Target, a TIGR02444 family protein from Paraferrimonas haliotis (possibly a single domain of it): MLPIDWRKVERNYAQVQCKQALLGLQDEHEVDVNLALLALYCDQQRLTINPNCWPKLLATSALWQQQLAPLRAIRRRAKSGNPGYYQRLLAIELMLERQLQQQLTPLLQLSKSAGDNLGCLGQHYGVTSLVPALHPFV

Starting design, an 86-residue minibinder: LTAAEIDADLRILLRIIRPIKRMVRRAARERDAADGVAESESDGPDTAMGRYKRWLRRLLDELYELFGEHTSNEDLKRQVRALANV

A model of the two together, with the target as the first chain:
Amino acid sequence: MLPIDWRKVERNYAQVQCKQALLGLQDEHEVDVNLALLALYCDQQRLTINPNCWPKLLATSALWQQQLAPLRAIRRRAKSGNPGYYQRLLAIELMLERQLQQQLTPLLQLSKSAGDNLGCLGQHYGVTSLVPALHPFV
Amino acid sequence: LTAAEIDADLRILLRIIRPIKRMVRRAARERDAADGVAESESDGPDTAMGRYKRWLRRLLDELYELFGEHTSNEDLKRQVRALANV
């Protein structure tokens, strides 16, 4: 079992253009940034996510996206006038995001072979713009 | 944000946290069962259920601070405390 270090996966998120592409996919198509970061990382590292993993990865992601979207809305409302309240909401959101990453990790079966994980993710979401948006960062 | 708007948001937050708590607990139980951990030993320091309980305590601490700092609604504060119950 190849280990995943989510800090290394998230390194792409620190690149401004990559972050903007990921947030665009989230805002317009409800793509889970965690799955997109994972697929991007695996394509960069010439790793393949076993196709049998995708149903459980997607189901887990969908449950968490459904629960987290209202929290993000609450946090956005707080941003403009309540900095202490906003910071507490951010801390809670981070704790929940870290828990999602911990729940995705044991679902992964990776092989050391070049694959098209972004293509697989785009097909599963039915989002044709996913590959063109993220392929420049591979 | 007004006090009433904050209270409305905090009600939504509690509605979010309850199903997440259940999802995380279920995943921990399933992981321990797959690892052969007996239910009577499920809250040990190296079990998934033990990690869940520590995660939940940290989450509740953040919620206690959030609700204590930003609402005077005692019913909402009682609901946060109720999340600690088994």

The site is a largely helical face of the target. Its hydrophobic residues include Trp64, Leu71, Ile74, Tyr85, Ile92, Met95 and Leu96, and its polar ones include Gln67, Gln99, Arg77 and Arg88. The binder meets it with two helices and its N-terminal loop. All structures and effects described here come from computational comparisons of modelled complexes, and none is measured.

## Round 1: Ile20→Phe

Ile20, in the binder's first helix, rests against target Trp64, Gln67 and Leu96. The takeaway for Ile20→Phe is that predicted binding holds steady. The ring keeps Trp64 and Leu96 and trades Gln67 for target Leu68 and Gln99. The patch seems to have room for a larger hydrophobic group without rewarding it, and Ile20 stays.

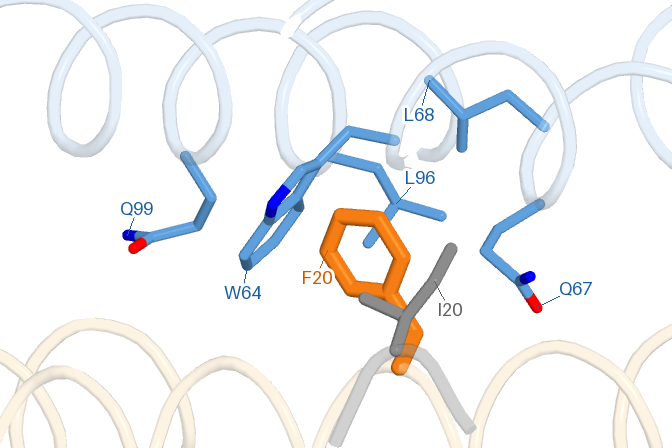
Ile20→Phe near target Trp64, Gln67, Leu68, Leu96 and Gln99, with the old side chain gray, the new one orange and target residues blue. Throughout, dashed lines are the polar contacts of just the one model drawn; the text counts only contacts that most of the models share.

## Round 2: Asp9→Phe

Asp9, in the first helix, touches target Ile74 and forms a salt bridge with Arg77. Compared with the working design, Asp9→Phe produces far looser predicted binding and is dropped. The ring reaches target Leu71, Ile74, Leu89 and Ile92, but the pose shifts, and binder Ile6 and Ile12 lose their target partners. Binder Glu5 takes over the bridge to Arg77, so the harm may come from the ring's bulk displacing the helix as well as from the lost charge.

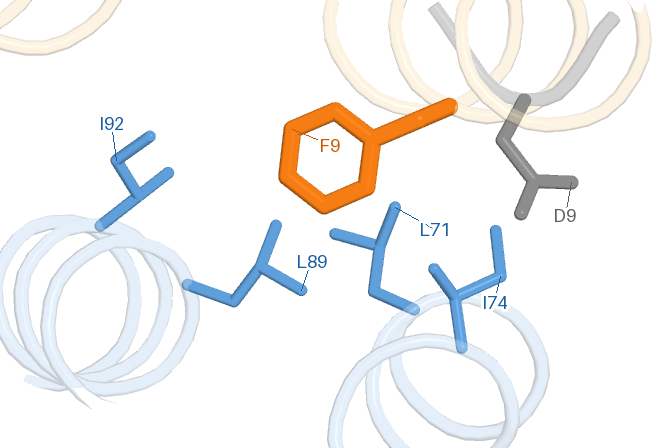
Asp9→Phe near target Leu71, Ile74, Leu89 and Ile92, with the old binder laid onto the new pose.

## Round 3: Leu66→Phe

Leu66, in the binder's second helix, lies against target Tyr85, Arg88 and Ile92. The predicted affinity conferred by Leu66→Phe about equals that of the working design. Phenylalanine keeps Tyr85 and Arg88 but loses Ile92. Nearby, binder Asp9 gains a hydrogen bond to Tyr85 while binder Ile6 leaves that ring. Gains and losses may cancel, and leucine is retained.

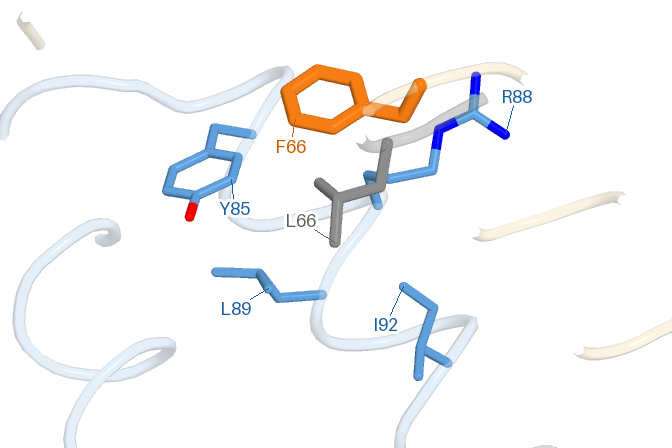
Leu66→Phe near target Tyr85, Arg88, Leu89 and Ile92.

## Round 4: Arg58→Asp

Arg58, in the second helix, only grazes target Met95. With Arg58→Asp, the binder is predicted to perform like the working design. Aspartate is just as marginal a neighbor of Met95, which probably explains why reversing the charge matters so little. The mutation is not kept.

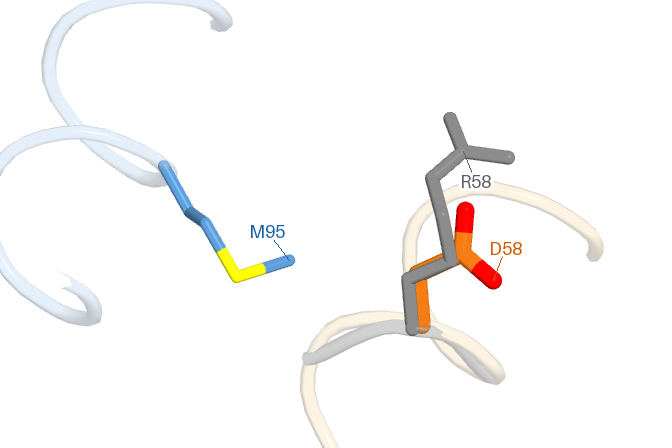
Arg58→Asp beside target Met95.

## Round 5: Trp55→Phe

Trp55, in the second helix, sits against target Leu96 and Gln99. With Trp55→Phe in place, predicted binding rises, and the mutation enters the working design. Phenylalanine has the same partners, while binder Ile16 gains target Gln67 and binder Ile17 loses Leu96. The smaller ring may let the helices settle more comfortably on the target, although the contacts alone do not establish this.

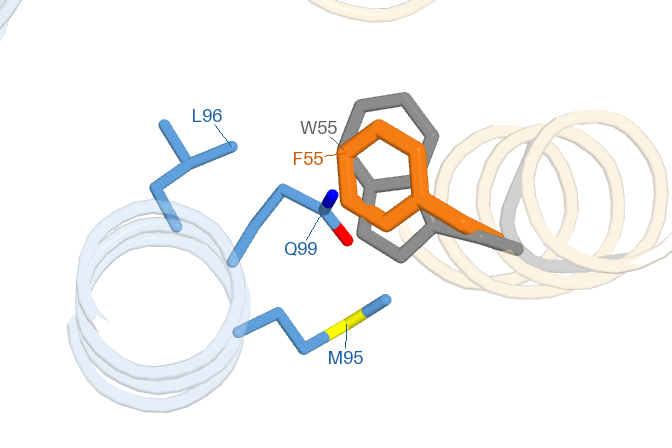
Trp55→Phe near target Met95, Leu96 and Gln99.

## Round 6: Pro19→Thr

Pro19, within the first helix, touches target Gln67. For Pro19→Thr, the result is that predicted binding improves, and it joins Phe55 in the working design. Threonine also touches Gln67, so the contacts do not explain the gain. Proline lacks the backbone amide hydrogen that a regular helix uses, and replacing it plausibly steadies the segment that presents binder Ile16, Ile20 and Met23.

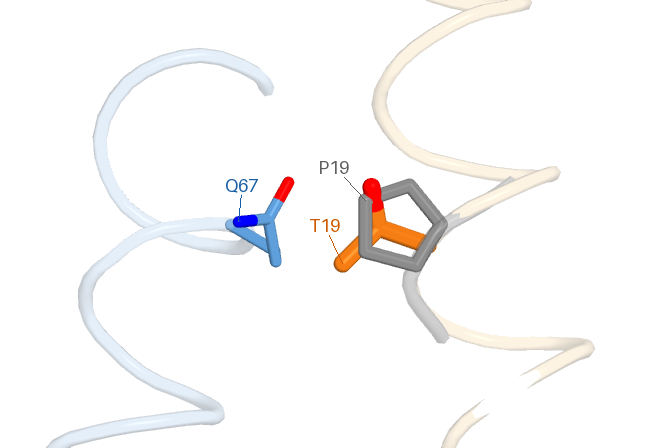
Pro19→Thr beside target Gln67.

## Round 7: Glu62→Asn

Glu62, in the second helix, forms a salt bridge with target Arg88 and lies against Met95. Set beside the working design, Glu62→Asn gives equivalent predicted binding and is not adopted. Asparagine loses the bridge, keeps Met95 and picks up target Ile92. Binder Glu65 and Glu69 also pair with Arg88, which may make this charge dispensable.

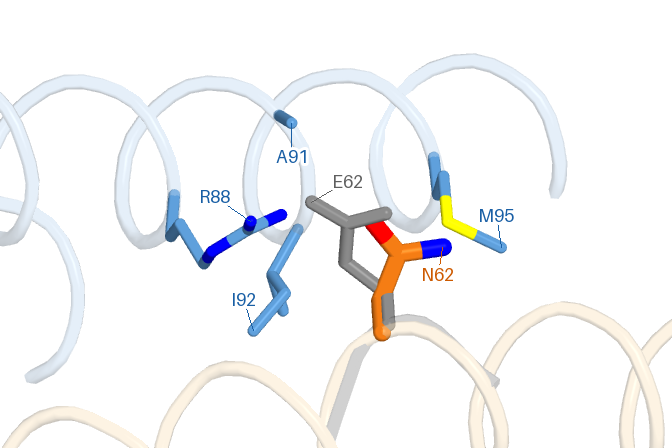
Glu62→Asn near target Arg88, Ala91, Ile92 and Met95.

## Round 8: Ile6→Phe

Ile6, early in the first helix, rests on target Tyr85. The predicted affinity with Ile6→Phe trails that of the working design, so isoleucine stays. The new ring still meets Tyr85, and binder Asp9 gains a hydrogen bond to that tyrosine. However, binder Leu1 loses target Arg77 and Ala78, and binder Ile20 loses Leu96. The added bulk probably disturbs how the helix and the loop before it sit.

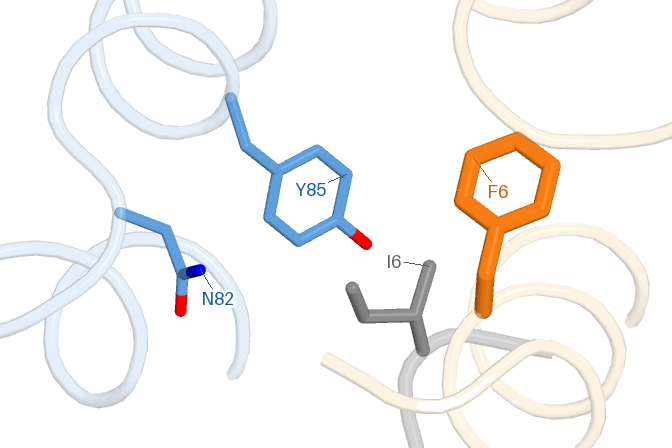
Ile6→Phe near target Asn82 and Tyr85.

## Round 9: Leu59→Val

Leu59, in the second helix, contacts target Met95 and Leu96. Carrying Leu59→Val, the binder is expected to perform much like the working design. The shorter valine only brushes Met95, but binder Ile17 regains Leu96. That neighbor may make up for the lost reach. Leucine remains in place.

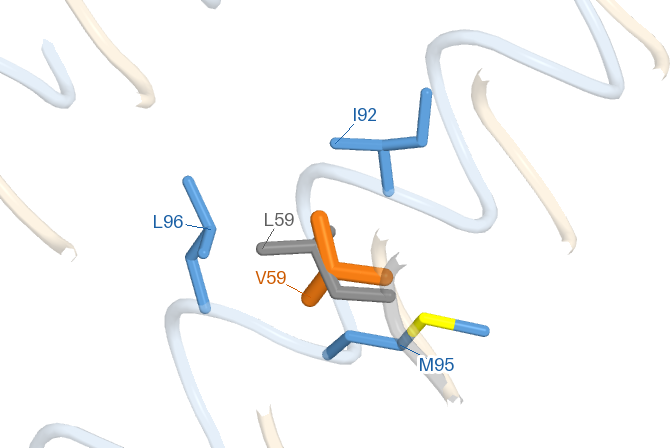
Leu59→Val near target Ile92, Met95 and Leu96.

## Round 10: Glu69→Asn

Glu69, late in the second helix, forms a salt bridge with target Arg88. With Glu69→Asn in place, predicted binding stays level. Asparagine makes no lasting contact with the target, while binder Leu66 gains target Leu89. As in round 7, the remaining glutamates probably suffice for Arg88. The working design is unchanged.

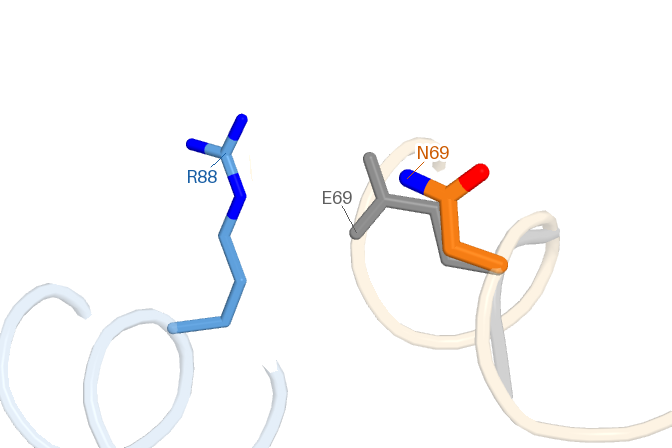
Glu69→Asn near target Arg88.

## Round 11: His70→Ile

His70, in the binder's second helix, lies against target Tyr85. The takeaway for His70→Ile is that modelled binding holds steady. Isoleucine keeps Tyr85 and adds target Asn82, but binder Leu1 loses Ala78 and Tyr85. One contact at this end of the site seems to come at the expense of another, and histidine is retained.

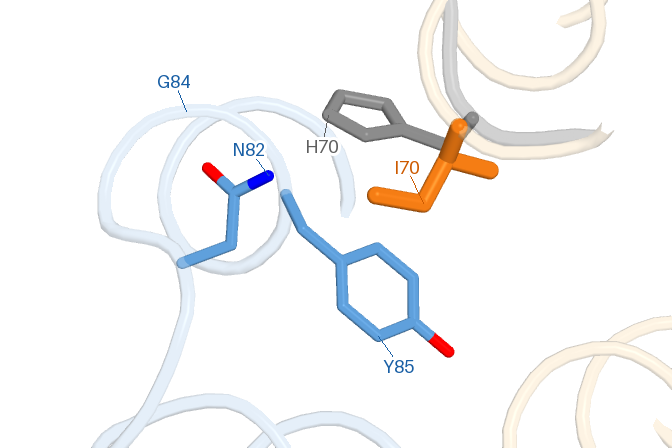
His70→Ile near target Asn82, Gly84 and Tyr85.

## Round 12: Leu1→Phe

Leu1, in the binder's N-terminal loop, touches target Arg77, Ala78 and Tyr85, and its backbone forms a hydrogen bond with Asn82. Relative to the working design, Leu1→Phe produces equivalent predicted binding and is set aside. The ring keeps the packing partners but the hydrogen bond disappears. A chain end is often mobile, so its exact contacts may count for little.

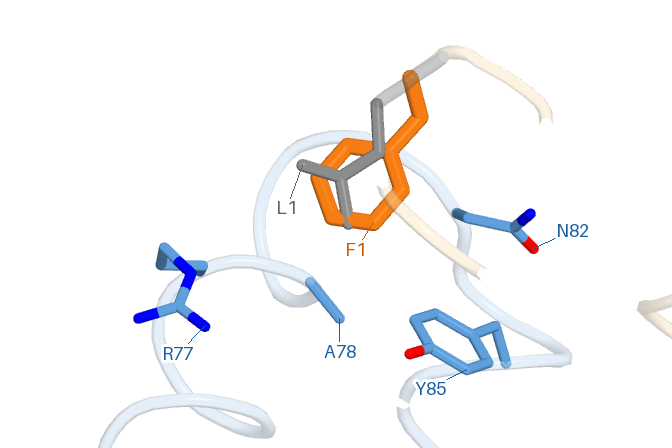
Leu1→Phe near target Arg77, Ala78, Asn82 and Tyr85.

## Round 13: Leu63→Met

Binder Leu63, in the second helix, makes only glancing contact with target Ile92. The affinity expected from Leu63→Met matches that of the working design. Methionine reaches Ile92 more fully, and binder Ile17 again meets target Leu96. The extra packing apparently adds little, perhaps because a more flexible side chain costs more to hold still. It is not carried forward.

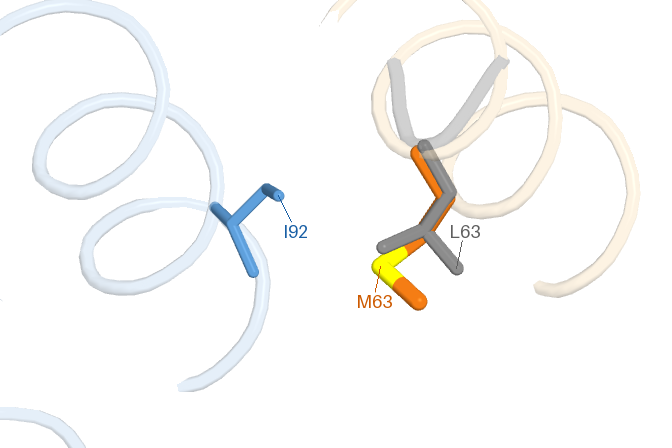
Leu63→Met beside target Ile92.

## Round 14: Glu65→Tyr

Glu65, in the second helix, both lies along target Arg88 and forms a salt bridge with it. With Glu65→Tyr, the modelled binder performs on a par with the working design. Tyrosine preserves the packing without the bridge. An aromatic ring can sit favorably against arginine, and binder Glu62 and Glu69 still supply negative charge, so either may cushion the loss. Glu65 stays.

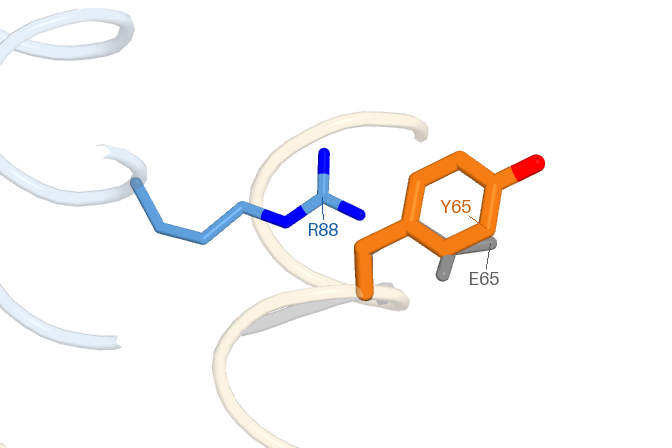
Glu65→Tyr beside target Arg88.

## Round 15: Ala27→Gly

Ala27, in the first helix, just skims target Gln103. With Ala27→Gly in place, predicted binding falls, and the mutation is discarded. Glycine has no stable target contact. Farther away, binder Leu1 loses target Arg77 and binder Glu62 loses Met95. Because the original contact is so slight, the likelier cause is glycine's flexibility weakening the helix.

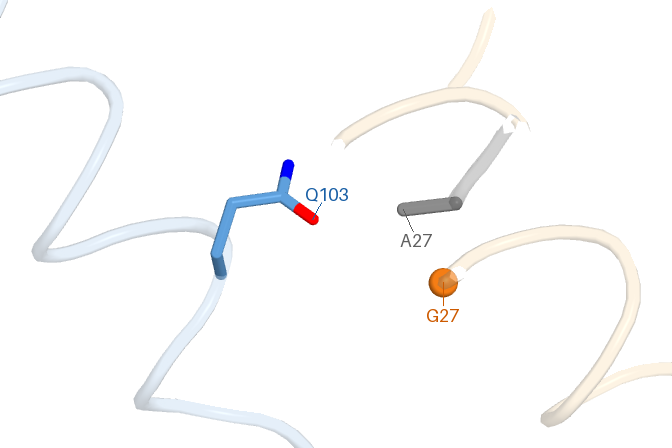
Ala27→Gly near target Gln103.

## Round 16: Glu62→Gln

Binder Glu62 pairs with target Arg88 and touches Met95. For Glu62→Gln, the finding is that predicted binding is about unchanged. Like asparagine in round 7, glutamine gives up the salt bridge and contacts target Ile92 and Met95, and here binder Leu66 also gains Leu89. Both amides suggest that this position needs neither the charge nor an exact length. The working design keeps glutamate.

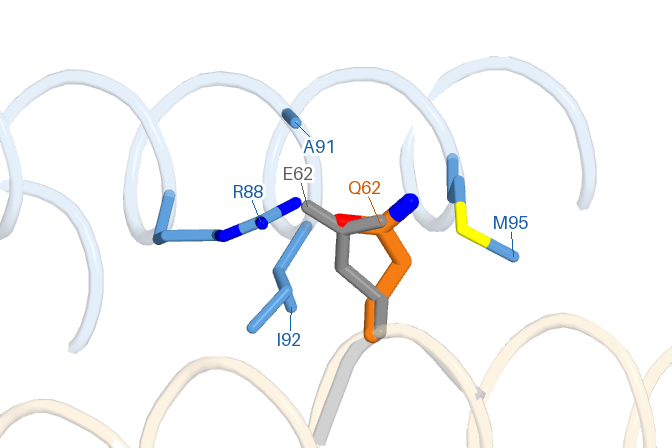
Glu62→Gln near target Arg88, Ala91, Ile92 and Met95.

## Round 17: Ile16→His

Ile16, in the first helix, sits against target Gln67, Pro70 and Leu71. Compared with the working design, Ile16→His yields similar predicted binding and is not taken up. Histidine keeps these partners and adds a hydrogen bond to Gln67. Binder Leu13 and Leu66 gain target Leu71 and Leu89 respectively, while binder Leu59 loses Leu96. The new bond may only repay the cost of partly burying a polar ring.

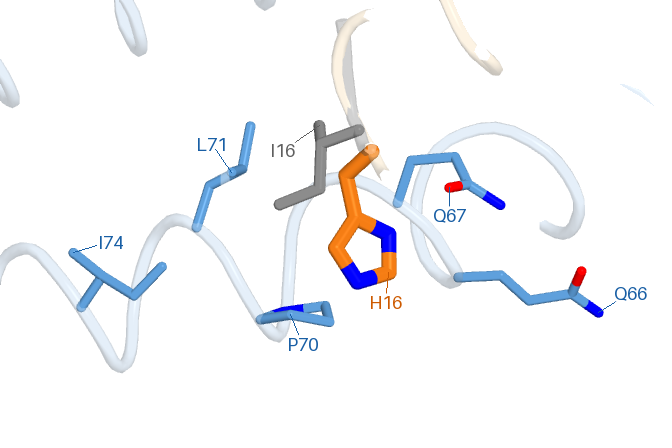
Ile16→His near target Gln66, Gln67, Pro70, Leu71 and Ile74.

## Round 18: Leu1→Gln

Binder Leu1 contacts target Arg77, Ala78 and Tyr85, with a backbone hydrogen bond to Asn82. The predicted affinity conferred by Leu1→Gln is level with that of the working design. Glutamine retains only Arg77. Together with round 12, this suggests that the terminal residue contributes little, whether aliphatic, aromatic or polar. Leucine stays.

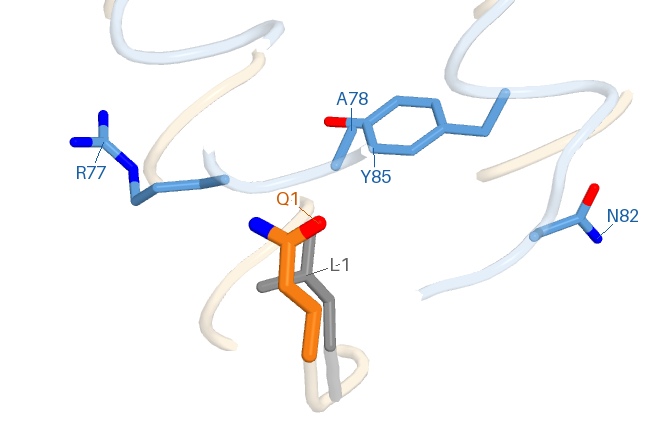
Leu1→Gln near target Arg77, Ala78, Asn82 and Tyr85.

## The final design

The best design overall carries Trp55→Phe + Pro19→Thr. It is predicted to bind far better than the starting design, and its interface is modelled with confidence.

Final sequence: LTAAEIDADLRILLRIIRTIKRMVRRAARERDAADGVAESESDGPDTAMGRYKRFLRRLLDELYELFGEHTSNEDLKRQVRALANV

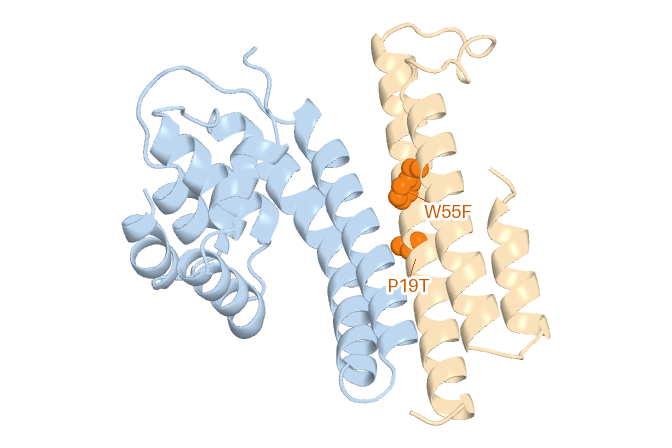
The whole final complex, with the target pale blue, the binder pale orange and the side chains that differ from the start as orange spheres.

## What the target wants

The predictions favor a well-formed first helix that lays hydrophobic side chains along the target. Binder Ile6 covers target Tyr85, Ile12 meets Ile74, and Ile16 meets Pro70 and Leu71. Binder Ile20, Met23 and Val24 gather around target Trp64, although positions 12, 23 and 24 are untested. Position 20 also accepts phenylalanine, and position 16 accepts histidine. Binder Asp9, paired with target Arg77, is strongly preferred over phenylalanine.

On the second helix, the predictions favor phenylalanine over tryptophan at position 55, against target Leu96 and Gln99. Positions 59, 63 and 66 tolerate the hydrophobic alternatives tried. Binder Glu62, Glu65 and Glu69 surround target Arg88, and each can be replaced singly, but removing them together is untested. Positions 1, 58 and 70 also appear permissive.

The models argue against bulky rings at binder positions 6 and 9, and against helix-weakening residues in the first helix, namely proline at 19 and glycine at 27. An added contact does not by itself bring tighter predicted binding. What this target appears to favor is side chains sized to their space, presented on a steady helix.